The target is a bacterial peptidyl-prolyl cis-trans isomerase.

Target sequence: MTIDAGKQYTATIETEKGNMVVELFAKDVPKTVNNFVFLAREGFYDGSTFHRVIPGFMAQGGDPTGTGMGNAGYRFDDEFTEHKHEAGTLSMANSGPNTNSAQFFITFTPQHGLDNKHSVFGQLIEGMDVLESLTPRDPSKNPQFTGDKILRVTIEEK

Starting nanobody, numbered sequentially along the chain: QVQLVESGGALVQPGGSLRLSCAASGFTSNFIWARWYRQAPGKEREWVAGINYGNGFTSYEDSVKGRFTISRDDARNTVYLQMNSLKPEDTAVYYCAKAMILSPGGAKKYWGQGTQVTVSS

Co-folded model of the target and the binder:
Amino acid sequence: MTIDAGKQYTATIETEKGNMVVELFAKDVPKTVNNFVFLAREGFYDGSTFHRVIPGFMAQGGDPTGTGMGNAGYRFDDEFTEHKHEAGTLSMANSGPNTNSAQFFITFTPQHGLDNKHSVFGQLIEGMDVLESLTPRDPSKNPQFTGDKILRVTIEEK
Amino acid sequence: QVQLVESGGALVQPGGSLRLSCAASGFTSNFIWARWYRQAPGKEREWVAGINYGNGFTSYEDSVKGRFTISRDDARNTVYLQMNSLKPEDTAVYYCAKAMILSPGGAKKYWGQGTQVTVSS
């Protein structure tokens, strides 16, 4: 555990389209927040993309390869709490129960069908306009362009 | 065990060029990044440049942008730092580092012994 769950954490996701600032729920979702903060501070997300952006649903990123198959080389358990998938919710992508690694998504709209299936760990507090500006990209349609780039993710601890 | 060895440091005149190499023995495919650091006498070690293995993304400290280029040769397990337009303030011992992730929240970093770069008339 590299975070102090009693402190406040925010992340700035710097993209080619501008910055998004998210509040991280370190007290309520400490394992998942710790993983995200760890990967961000190691520069794991630098140069990655929003490889799957489905309008009206969510924008997914955190895969350094951009293929949807990339991970951090480990899996960890789900962390379900009372936090629900609202608009602008930061949550973990997965491939079934207890398969969290590096990939995350931010919802455009409420997605309560995902509640208790994906670990919610933060909320967008600035940059909804940036989120909405991300280029739509559906990997199932074999797009011939890369997703919008995440330049870096910086962490502020208070 | 993984061992990193830097080479290519030398004495050069201002405006000159050098290419540093960082060769890894005990190769592993689990590295997530390689980075160059430098330490001038009496100063703290500072980050200079980095490359991410997952996507090839490169990044540079502001004072070296446009002058230094990090690259890799996977066949030789080697990372390079091409340094052009060298200045006296670039004088330092240059260290390469590589990291791998072992567990959630756990990274292991490997360091070389360093190579001396001196930029002087």

All structures and binding outcomes here are predictions, with no experimental measurements behind them.

What does G54L+G106E do to the starting nanobody, our first template? Gly54 in CDR2 grazes target Pro64 and Thr65, and Gly106 in CDR3 grazes target Phe38.

Result: The pair is predicted to boost binding and becomes the template. Leu54 rests against target Phe44 and Pro64, while Glu106 stays marginal. Binder Asn52 gains a hydrogen bond to the target's Phe44 backbone, and binder Phe57 reaches target Leu151. Leucine's hydrophobic contact is a plausible cause, though neither replacement is tested alone.

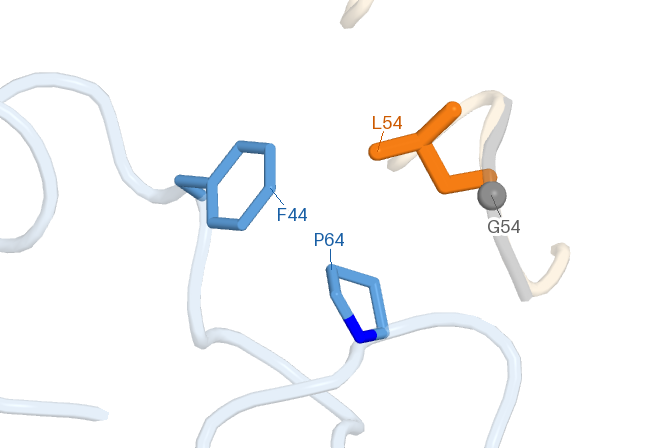
G54L, with the old residue gray, the new one orange, and target Phe44 and Pro64 blue. The close-ups each come from a single predicted structure, whose polar contacts are dashed; the description keeps to bonds found in a majority of the models.

How does S103F fare? Ser103 in CDR3 only brushes target Phe38 and Tyr74.

Result: This variant is predicted to diminish binding and is dropped. Phe103 finds no lasting contact, so its bulk may be a burden with no return.

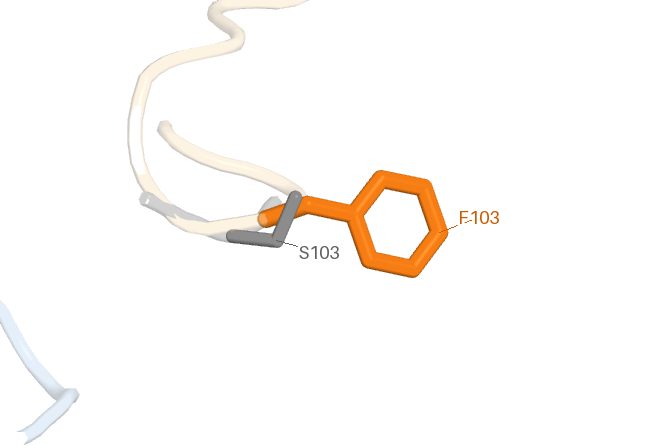
S103F, with no target residue near enough to draw.

What about N55I? Asn55 in CDR2 lies against target Gly47 and hydrogen-bonds to the target backbone at Asp46, Gly47 and Pro64.

Result: Predicted binding diminishes sharply, and the template stays. No reliable bound arrangement emerges, probably because isoleucine's side chain cannot form the amide's hydrogen bonds.

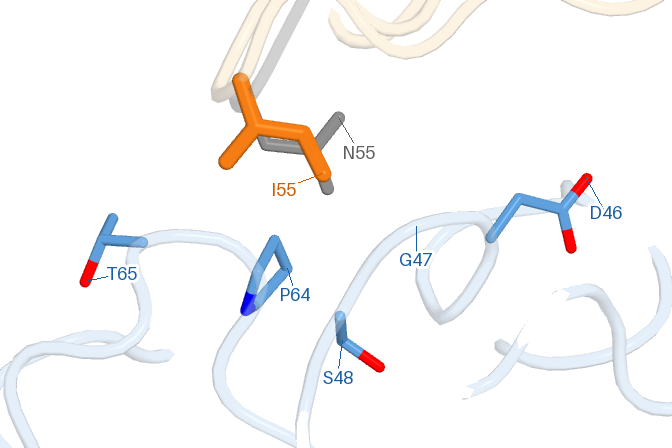
N55I laid onto the template's pose, beside target Asp46, Gly47 and Pro64.

What follows from W33Y+N55M? Trp33 in CDR1 hydrogen-bonds to target Glu42, and Asn55 bonds to the target backbone as before.

Result: The variant is predicted to diminish binding greatly and is discarded. It cannot be placed on the target with confidence. Losing the Asn55 amide may be enough to explain this, leaving the effect of Tyr33 unknown.

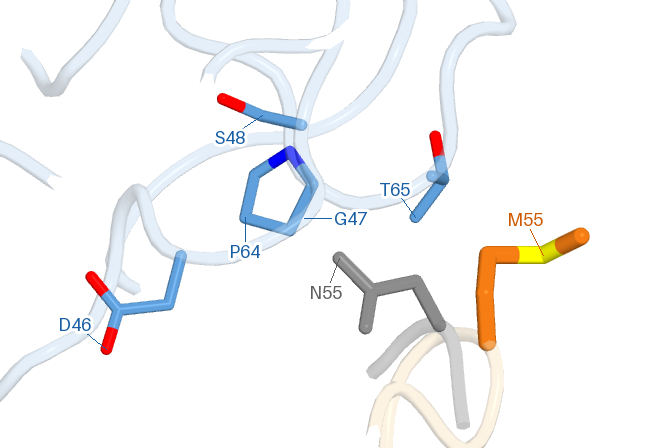
N55M laid onto the template's pose, beside target Asp46, Gly47 and Pro64.

How does CDR3 respond to I101P+S103I? Ile101 sits against target Phe38, Phe44 and Tyr74, with Ser103 at the edge of this aromatic patch.

Result: Binding is predicted to diminish steeply, so neither replacement is kept. The modelled complex is too uncertain to show contacts. Proline may distort the loop, or Ile103 may crowd it.

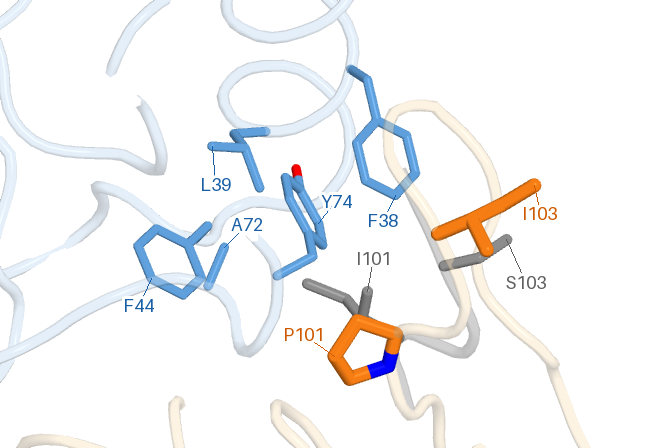
I101P+S103I near target Phe38, Phe44 and Tyr74.

What happens with P104E? Pro104 in CDR3 leans on target Tyr74.

Result: The replacement is predicted to boost binding and joins the template. Glu104 contacts both Tyr74 and Phe76 of the target, suggesting that a longer side chain covers more of the aromatic surface.

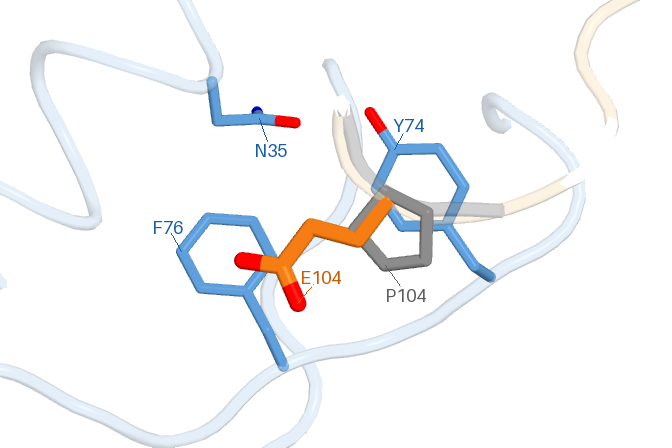
P104E with target Asn35, Tyr74 and Phe76.

Where does R35Y lead? Arg35 in CDR1 donates a hydrogen bond to the backbone of target Glu42.

Result: It is predicted to diminish binding strongly, and arginine stays. Tyr35 hardly reaches Glu42, and binder Trp33 trades its Glu42 bond for contacts with target Gly43 and Asp46. Binder Asn52 and Leu54 both lose target Phe44. The rigid ring seems unable to copy arginine's reach, unsettling its neighbours.

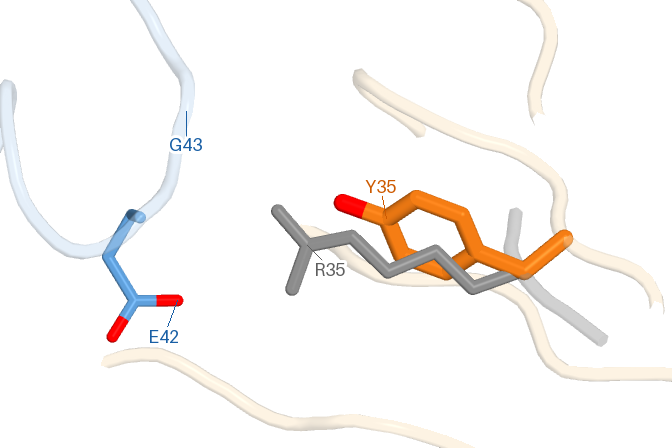
R35Y with target Glu42 and Gly43.

What is the effect of I101T? Ile101 still meets the rings of target Phe38, Phe44 and Tyr74.

Result: Expected binding is much diminished, so the template holds. Thr101 keeps target Phe38 and Tyr74 and bonds to the Ala72 backbone, but loses Phe44. Binder Glu104 gains target Asn35, while binder Ala107 leaves target Glu42. The new hydrogen bond apparently cannot repay the lost hydrophobic contact.

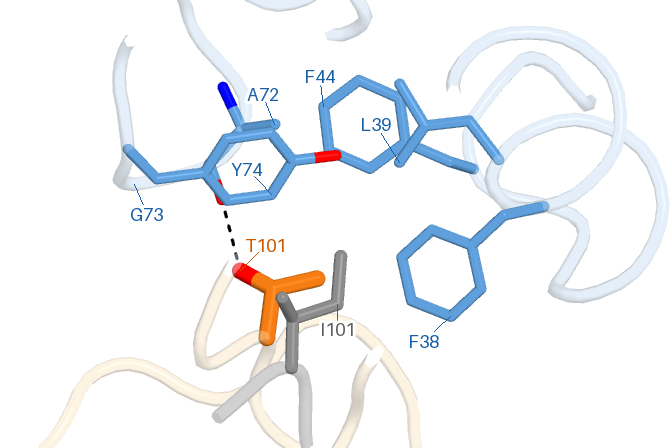
I101T among target Phe38, Phe44, Ala72 and Tyr74.

What does T28V+W33H bring to CDR1? Thr28 has no lasting target contact, and Trp33 bonds to the backbone of target Glu42.

Result: Predicted binding is essentially unchanged, and the template stays. Val28 is also out of contact, while His33 preserves the bond, probably because histidine, like tryptophan, offers a ring NH.

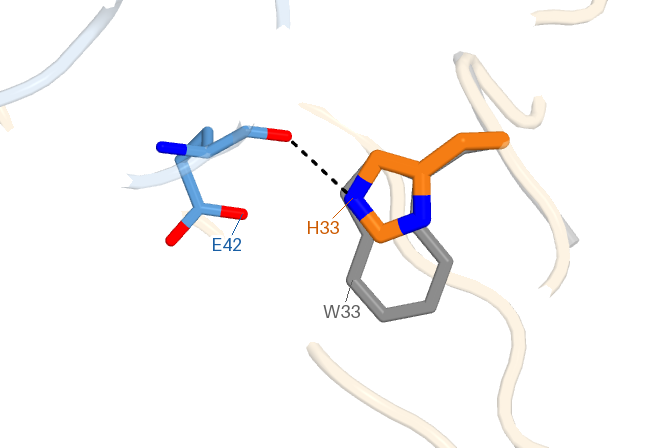
W33H beside target Glu42.

And T28V+S103A? Thr28 lies off the interface, and Ser103 skims target Phe38 and Tyr74.

Result: The variant is predicted to leave binding about level and is not adopted. Val28 stays clear of the target and Ala103 skims the same rings, so the serine hydroxyl appears dispensable.

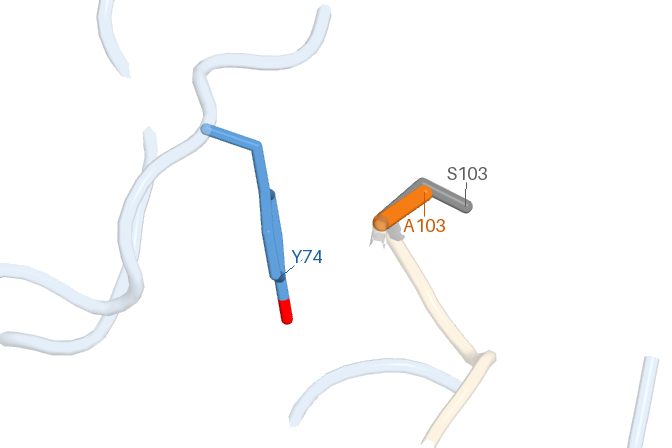
S103A beside target Tyr74.

How does R35K+G105I compare? Arg35 bonds to the target's Glu42 backbone, and Gly105 in CDR3 lightly touches target Thr2, Phe38 and Tyr74.

Result: Together they are predicted to diminish binding severely and are set aside. Lys35 loses the bond, Ile105 makes only glancing contacts, and binder Glu104 loses target Phe76. As with R35Y, the missing arginine bond is a likely factor, but replacing a flexible glycine could also strain CDR3.

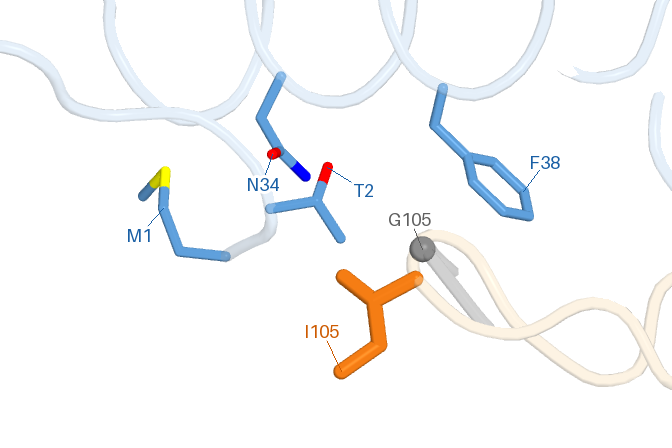
G105I near target Met1, Thr2, Asn34 and Phe38.

What does W33H do alone? The template's Trp33 bonds to the backbone of target Glu42.

Result: Little change in binding is predicted, and tryptophan is retained. His33 again supplies the bond. Binder Lys109 loses its salt bridge to target Glu42, which suggests that this bridge matters less.

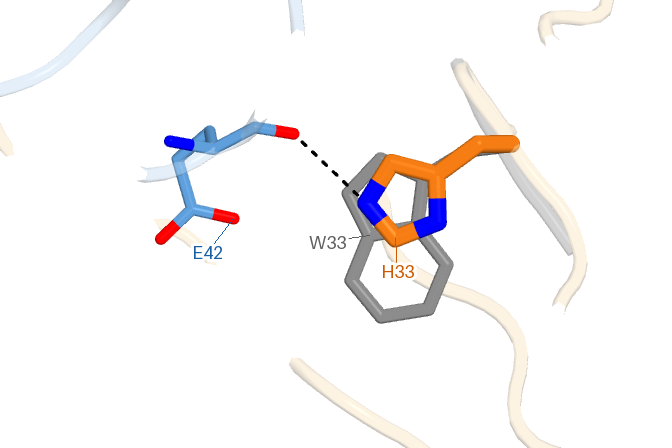
W33H with target Glu42.

What comes of I32Y+N52K? Ile32 in CDR1 just reaches target Glu42, and Asn52 in CDR2 bonds to the target backbone at Phe44 and Asp46.

Result: Modelled binding diminishes greatly, and the variant is dropped. Tyr32 bonds to Glu42, and Lys52 adds target Gly43 to its backbone partners. However, binder Arg35 loses its Glu42 bond, Leu54 exchanges target Phe44 for Thr65, and binder Ile101 loses target Phe38. The larger side chains may win their contacts by displacing more valuable ones.

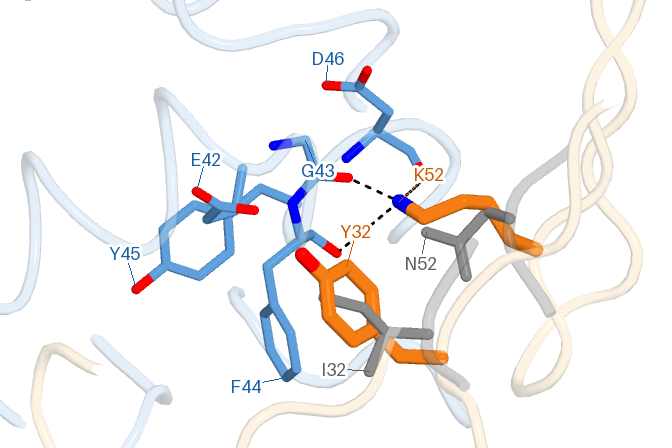
I32Y+N52K along target Glu42 to Asp46.

How does S103G+E104I turn out? Ser103 grazes target Phe38 and Tyr74, and Glu104 lies across target Tyr74 and Phe76.

Result: Binding is predicted to hold about steady, and the template is kept. Both new residues reproduce the old contacts, hinting that reach matters more than charge at binder position 104.

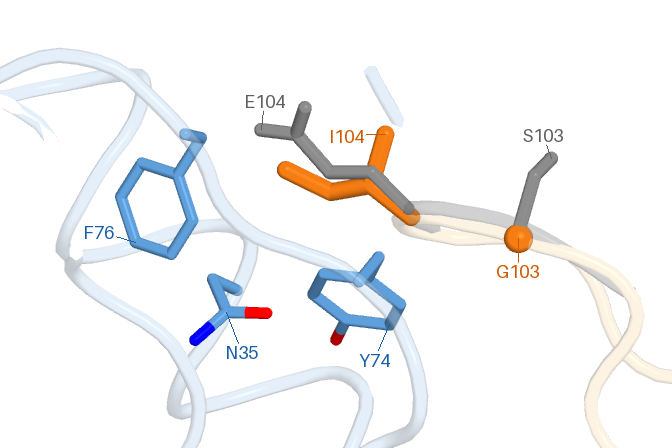
S103G+E104I near target Asn35, Tyr74 and Phe76.

What about N55S+A107L? Asn55 bonds to the target backbone at Asp46, Gly47 and Pro64, while Ala107 in CDR3 rests on target Phe38 and Glu42.

Result: This pair is predicted to diminish binding sharply and is not carried forward. Ser55 touches Gly47 and Pro64 but bonds only to Asp46. Leu107 keeps alanine's partners, and binder Lys109 loses its salt bridge. Serine is probably too short to replace the amide, though leucine may share the blame.

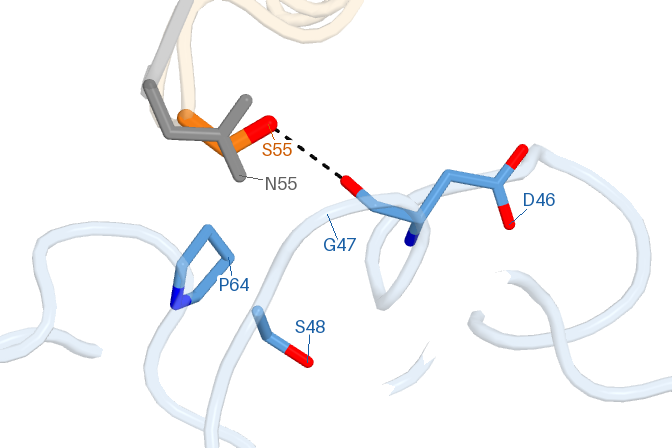
N55S with target Asp46, Gly47, Ser48 and Pro64.

What does T28V do by itself? Thr28 makes no persistent contact with the target.

Result: Predicted binding barely moves, and the template remains. Val28 finds no partner either, as expected of a position outside the interface.

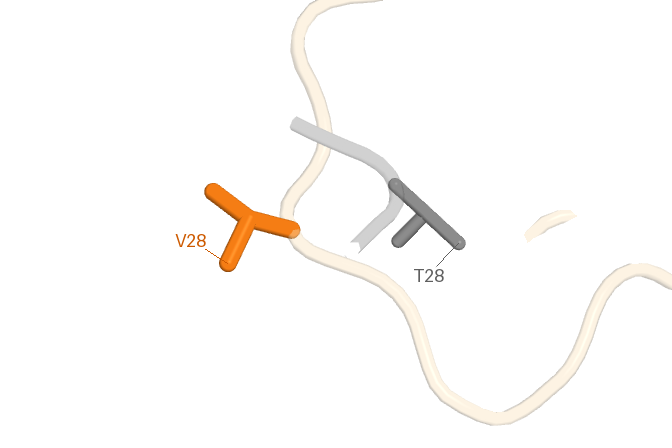
T28V, with no target residue within drawing range.

How does F57R play out? Phe57 in CDR2 lies against target Asp46, Gly47, Lys149 and Leu151.

Result: Arginine is predicted to diminish binding greatly, so phenylalanine stays. No dependable bound structure emerges. The site probably prefers a nonpolar ring, and target Lys149 may repel the added positive charge despite the nearby Asp46.

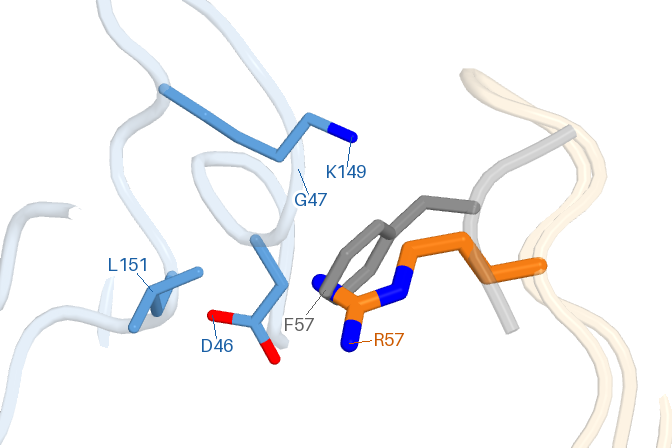
F57R with target Asp46, Gly47, Lys149 and Leu151.

The best design overall carries G54L+P104E+G106E. It is predicted to bind far better than the starting nanobody, with moderate confidence in the modelled interface.

Final sequence: QVQLVESGGALVQPGGSLRLSCAASGFTSNFIWARWYRQAPGKEREWVAGINYLNGFTSYEDSVKGRFTISRDDARNTVYLQMNSLKPEDTAVYYCAKAMILSEGEAKKYWGQGTQVTVSS

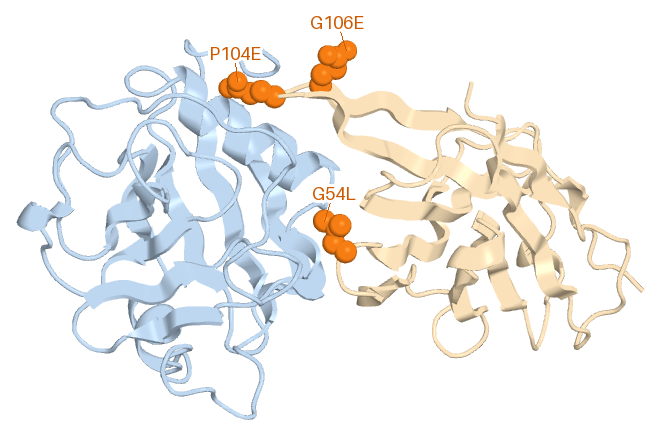
The final complex, with the target pale blue, the binder pale orange and the G54L+P104E+G106E side chains as orange spheres.

For this target, the predictions favor a binder that hydrogen-bonds to exposed backbone and covers the neighbouring aromatic patch. The backbone bonds come from binder Arg35, Asn52, Asn55 and a ring donor at position 33, either tryptophan or histidine. Hydrophobic cover comes from binder Ile101 on target Phe38, Phe44 and Tyr74, binder Leu54 on target Phe44 and Pro64, and binder Phe57 beside target Lys149 and Leu151. Binder position 104 suits a side chain that reaches target Phe76, such as glutamate or isoleucine, while position 103 is best kept small.

The predictions disfavor losing the binder's amide at 55 or arginine at 35, a polar threonine at 101, arginine at 57, and enlarging 32 and 52 together. New contacts are unlikely to help when they cost the established ones.